# Designing a minibinder for RlpA

The target is a probable endolytic peptidoglycan transglycosylase, RlpA, from Myxococcota. The sequence may represent one domain, and the binding site consists largely of loops.

Target sequence: MSQRARASRAILALLLAIAACSSPAKPPTKKPPPKAWSGTQTGLATWYGGKHHGGPTASGERFDKRALTAAHRTLKMQTRVRVTNKKNGRSVIVRINDRGPFGNAKRIIDVSEKAAEVLDMIEAGVVPVTVEIIK

Starting design, a helical minibinder of 90 residues: MTMEELAYAIRGALSEESQEAVFYVLAAIMESEEEALEQFEALVEYARKSPEKEKLRAALEELKKLIIEKYGEKLKPKLEEFMKRLEEEQ

At the start, binder M3, E4, A7, F23, L26 and M30 gather around target F102. Binder R11 and E20 form salt bridges with target D98 and R99, respectively, while binder helix 3 lies along a stretch rich in proline and lysine. All structures and binding effects here come from computation rather than experiment.

## The rim and the loop around target F102

Problem: Trial 1 makes K49→E in binder helix 3 and P51→E in the following loop. What happens?

Solution: Computed binding stays about level, and the starting design is kept. Position 49 has no lasting contact either way. E51 meets target S22 in a shifted pose, without evident benefit.

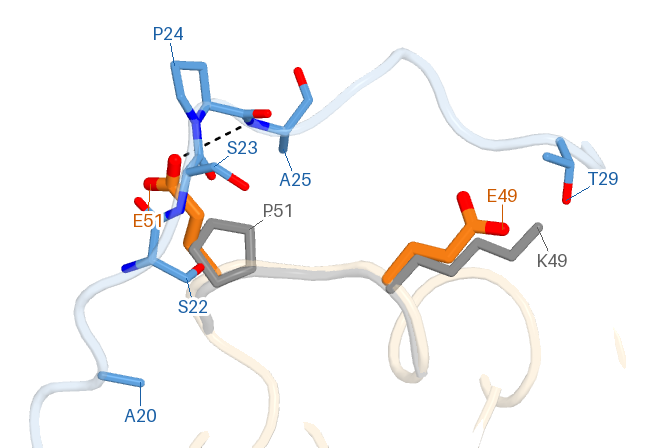
K49→E and P51→E near target S22 and P24, with the old binder laid onto the new pose, old side chains gray, new ones orange and target residues blue. These views use one predicted model apiece and draw its polar contacts as dashes; some don't hold up in repeat predictions, and the text doesn't count them.

Problem: Trial 2 combines E20→K and L26→I in helix 2 with E38→P and K49→L in helix 3. How does it fare?

Solution: It is far less likely to bind, by the model, and has no reliable pose. Lysine replaces the acid paired with target R99, and proline may disrupt helix 3. Either could contribute.

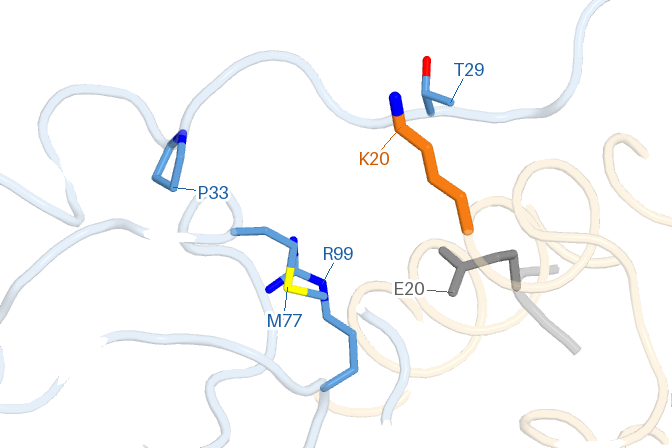
E20→K, with target M77 and R99.

Problem: Trial 3 puts two acids in helix 2, Y24→E and M30→E. What follows?

Solution: The pair is predicted to be harmless, but is not kept. Position 24 loses most of its packing on target P32 and P33. E30 still lies against target R73 and F102 and gains a hydrogen bond to the G103 backbone as binder E4 loses one, so the effects may cancel.

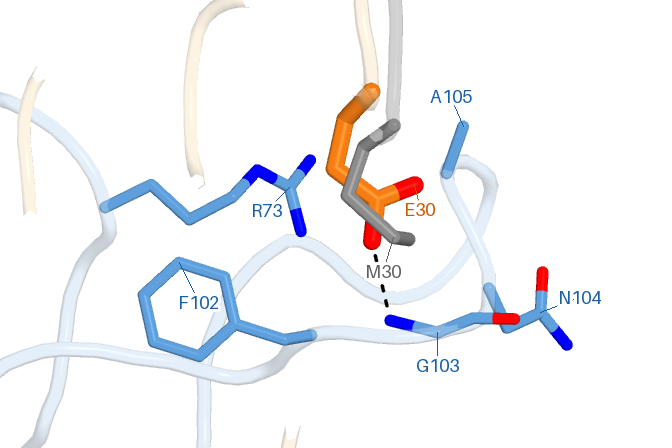
M30→E beside target R73, F102 and G103.

Problem: What do M3→W in helix 1 and L43→Y in helix 3 do in trial 4?

Solution: The modelled interaction gets weaker. W3 reaches target G103 as well as F102, but binder E4 loses its F102 packing and G103 hydrogen bond, suggesting that the large ring crowds its neighbor. Y43 has no stable target contact.

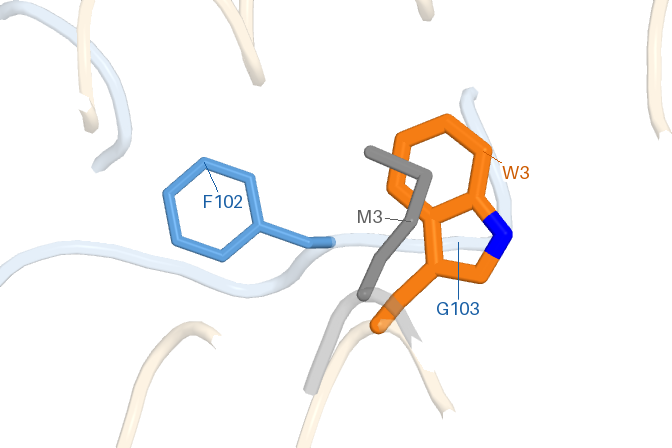
M3→W beside target F102 and G103.

Problem: Trial 5 shortens two helix 2 side chains with E16→S and L26→G. What is the effect?

Solution: Computed binding goes down. Position 16 remains at the fringe, while G26 only grazes target F102, where leucine had packed. Glycine probably costs both hydrophobic surface and helix stability.

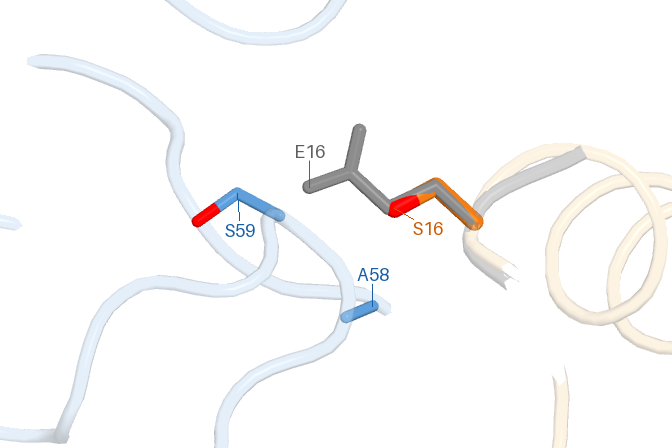
E16→S near target A58 and S59, with the old binder laid onto the new pose.

Problem: Trial 6 spreads E4→D, E16→Q, M30→V and K49→E over three helices. Which way does the prediction go?

Solution: The modelled interaction gets stronger, and all four changes carry forward in the best design so far. Q16 hydrogen-bonds to the backbone of target A58, where glutamate only brushed S59. V30 keeps methionine's target partners, R73, F102, N104 and A105, and binder A27 now also meets R73. These gains may outweigh the hydrogen bonds lost at position 4, though no change is tested alone.

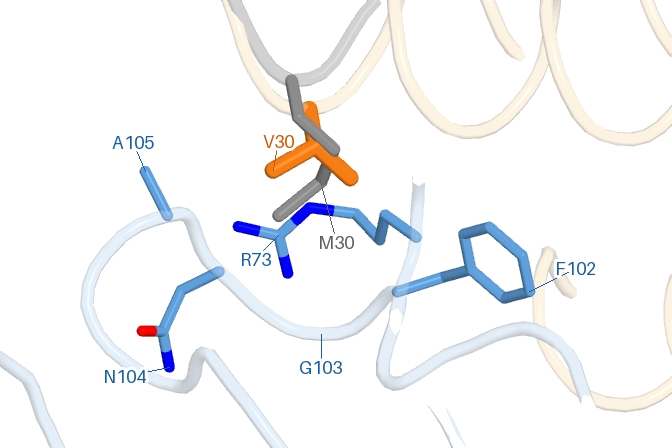
M30→V among target R73, F102, N104 and A105.

## Around target D98, R99 and R73

Problem: Trial 7 makes R11→H in the binder's first loop and Q16→F in helix 2. What results?

Solution: Computed binding falls sharply. H11 still rests on target P56 and T57 but lacks arginine's salt bridge to D98 and hydrogen bond to the R99 backbone. F16 trades the bond to target A58 for packing on S59. Packing seems a poor substitute for these polar links.

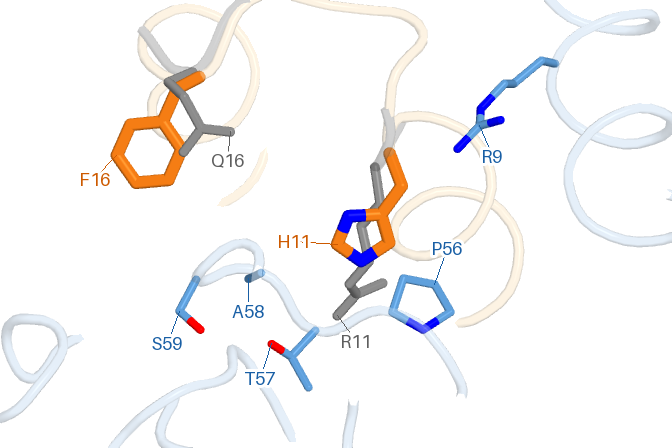
R11→H and Q16→F near target P56 through S59, with the old binder laid onto the new pose.

Problem: How do Y8→W, A21→H, V30→D and A42→Q, across the first three helices, fare in trial 8?

Solution: Together they are predicted to be harmful. W8 packs against target H52, and D30 forms a salt bridge with target R73. However, valine's packing on target F102, N104 and A105 disappears, and a charge pair may not repay that loss.

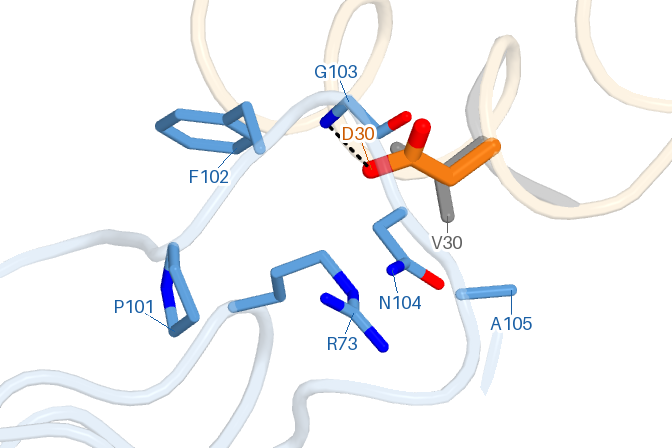
V30→D near target R73 and G103, with the old binder laid onto the new pose.

Problem: Trial 9 preserves each charge with R11→K and, in helix 2, E17→D, E20→D and L26→F. What happens?

Solution: The modelled interaction gets much weaker. The binder takes a different pose, without the salt bridges to target D98 and R99, and F26 has no settled contact. Side-chain length and shape probably matter alongside charge.

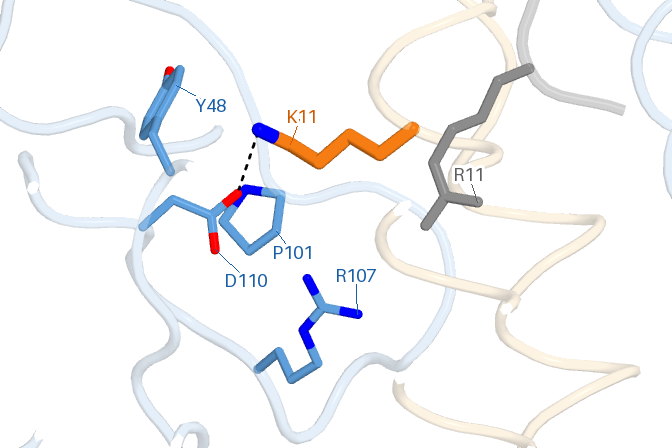
R11→K near target Y48, with the old binder laid onto the new pose.

Problem: Trial 10 brings A9→K, A27→E, V30→E and Y46→F into the first three helices. How does the design respond?

Solution: Computed binding drops steeply. Neither new acid forms a salt bridge with target R73. E30 bonds to the backbone of target G103 and A105 but gives up packing on R73, N104 and A105. Since glutamate at 30 is tolerated in trial 3, the adjacent acid or lost helix 3 contacts with target K30 and K31 may share the blame.

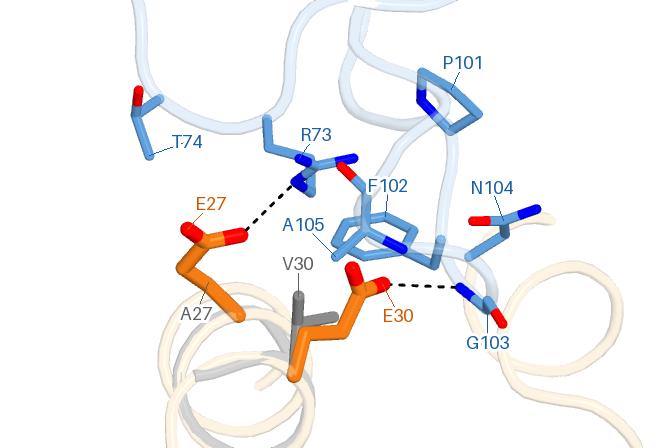
V30→E and A27→E near target R73, T74 and G103, with the old binder laid onto the new pose.

## The target's proline and lysine stretch

Problem: Trial 11 combines I10→V and V30→M with E38→K and Q39→R in helix 3. What is expected?

Solution: By the model, this design is much less likely to bind. M30 keeps valine's partners, and position 10 stays off the interface. The likelier cause is positive charge placed by target K30 and K31, with the loss of E38's salt bridge and Q39's packing there.

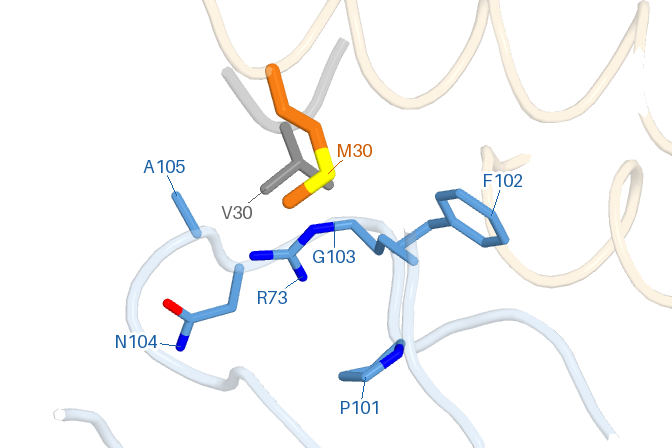
V30→M among target R73, F102 and N104.

Problem: What comes of two aromatic changes in helix 3, E38→F and Y46→W, in trial 12?

Solution: Computed binding goes down. Position 46 moves from target T29 to P27 and P28. Rings often suit prolines, but this apparently cannot offset losing the salt bridge to target K31 and the packing on K30.

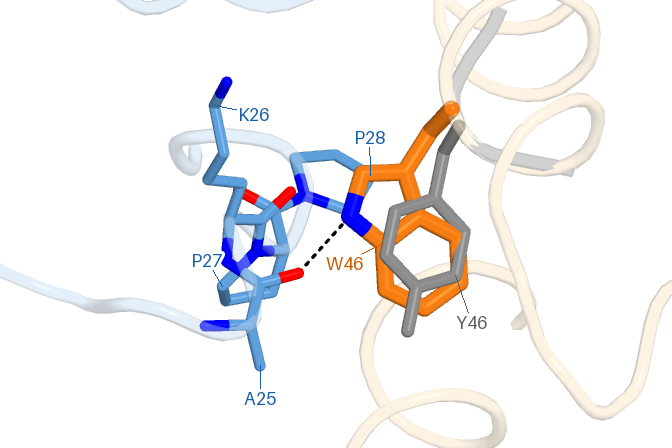
Y46→W beside target P27 and P28.

Problem: Trial 13 makes E17→L and Y24→E in helix 2, plus E38→Q and A42→H in helix 3. What follows?

Solution: The set is predicted to be very harmful, and no dependable pose emerges. It removes the tyrosine lying against target K30 and T74 and the acid paired with K31, but the cause cannot be singled out.

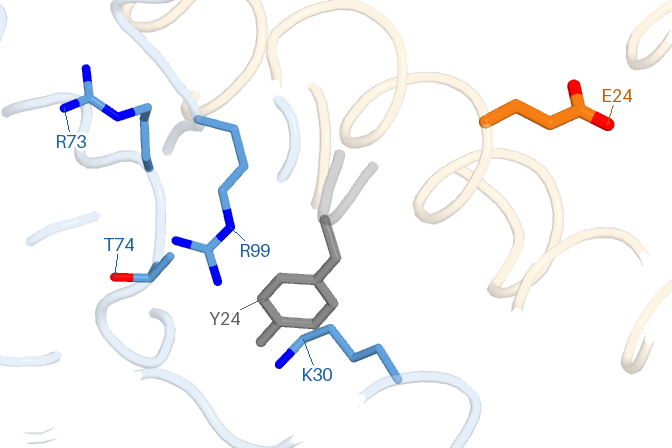
Y24→E near target K30 and T74, with the variant laid onto the earlier pose.

## The central face and its surroundings

Problem: Trial 14 joins R11→N to the helix 2 changes E17→L, E20→R and F23→K. How does it fare?

Solution: Binding becomes far less likely, by the model, which cannot place the binder confidently. The partners of target D98 and R99 are gone, as is the ring touching A58, R99 and F102. The new positive charges may also repel target R99.

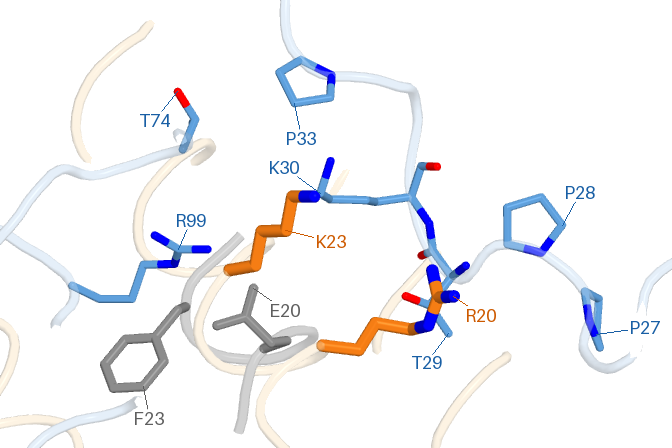
E20→R and F23→K near target R99, with the variant laid onto the earlier pose.

Problem: What do Q16→S and V30→F, both in helix 2, do in trial 15?

Solution: Computed binding plunges, leaving the pose uncertain. Serine may be too short to bond with target A58, and phenylalanine too bulky for valine's place between target R73 and F102.

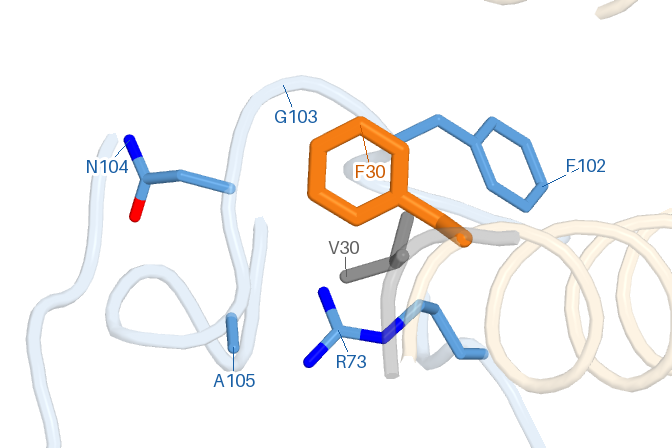
V30→F near target R73 and F102, with the variant laid onto the earlier pose.

Problem: Trial 16 makes L6→F in helix 1 and E69→K in helix 4. What is the effect?

Solution: Computed binding goes up, making this the best design so far. Neither position steadily touches the target before or after, and the shifted pose loses contacts with target K30 and K31. The contacts do not explain the gain.

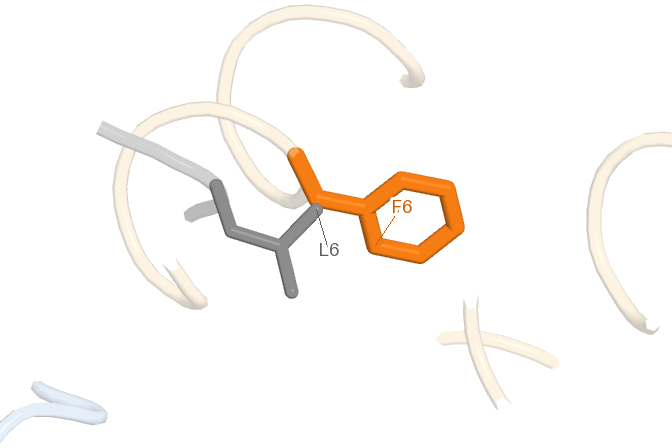
L6→F, with no target residue close enough to draw.

Problem: Trial 17 pairs E17→R and Q19→H in helix 2 with Q39→Y and Y46→D in helix 3. What results?

Solution: The modelled interaction gets far weaker, with no trustworthy pose. Of the replaced residues, only Q19 has a steady contact, a hydrogen bond to the backbone of target A58. Its loss may contribute.

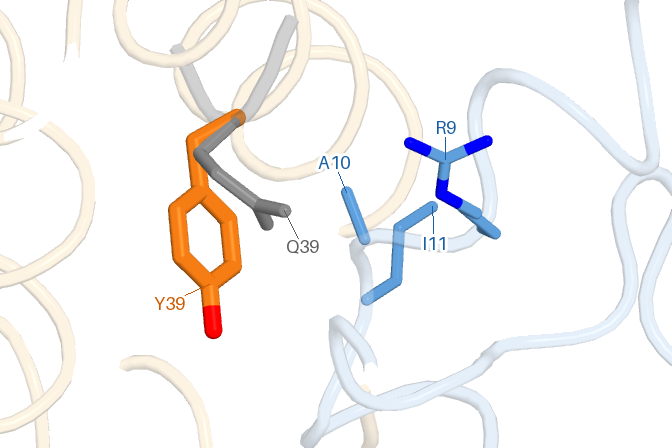
Q39→Y near target R9, A10 and I11, with the variant laid onto the earlier pose.

Problem: Trial 18 makes Y8→F in helix 1 and E17→D, E20→K and Y24→K in helix 2. What happens?

Solution: The changes are predicted to be harmful. F8 retains little of tyrosine's packing on target H52 and P56, and K20 loses the salt bridge to target R99. As the pose shifts, binder Q16 and Q19 also release target A58, suggesting that these contacts support one another.

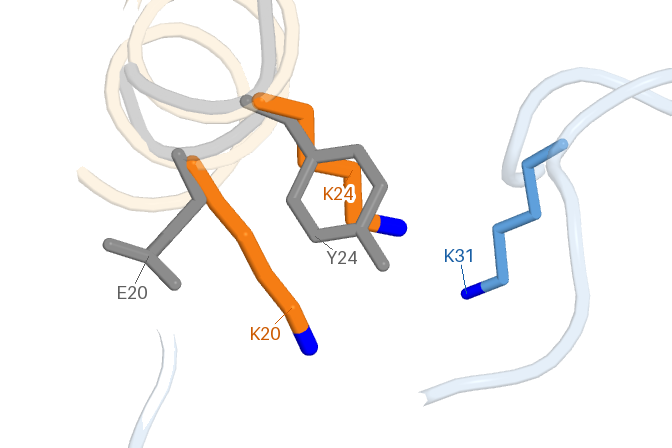
Y24→K and E20→K with target K31, the old binder laid onto the new pose.

## The whole interface

The best design overall comes from trial 16 and carries E4→D, L6→F, E16→Q, M30→V, K49→E and E69→K. Its computed binding is far above that of the start, and its interface is confidently predicted.

Final sequence: MTMDEFAYAIRGALSQESQEAVFYVLAAIVESEEEALEQFEALVEYARESPEKEKLRAALEELKKLIIKKYGEKLKPKLEEFMKRLEEEQ

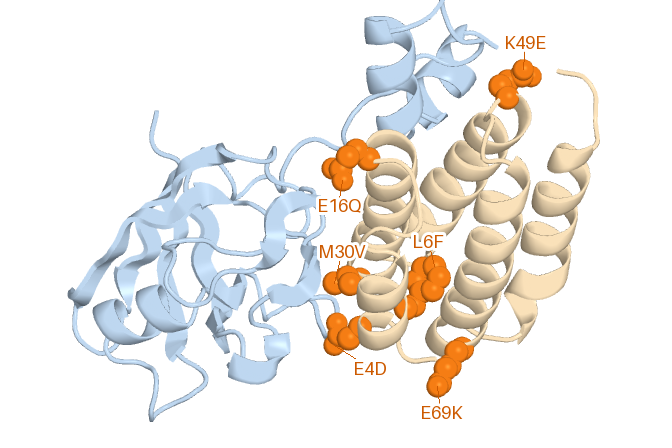
The final complex, with the target pale blue, the binder pale orange and side chains that differ from the start as orange spheres.

The predictions favor a hydrophobic cradle for target F102, built from binder M3, A7, F23, L26 and V30, with small A27 against target R73 and D4 bonding to the F102 backbone. Beside it, they favor arginine at 11 for target D98, glutamate at 20 for target R99, glutamines at 16 and 19 for the backbone of target A58, and tyrosine at 8 against target H52 and P56.

Because every trial combines changes, advice on single positions is an inference. The predictions argue against replacing binder R11 or E20, even with the same charge, and against glycine at 26, large rings at 3 or 30, acids at both 27 and 30, and positive charges facing target K30 and K31.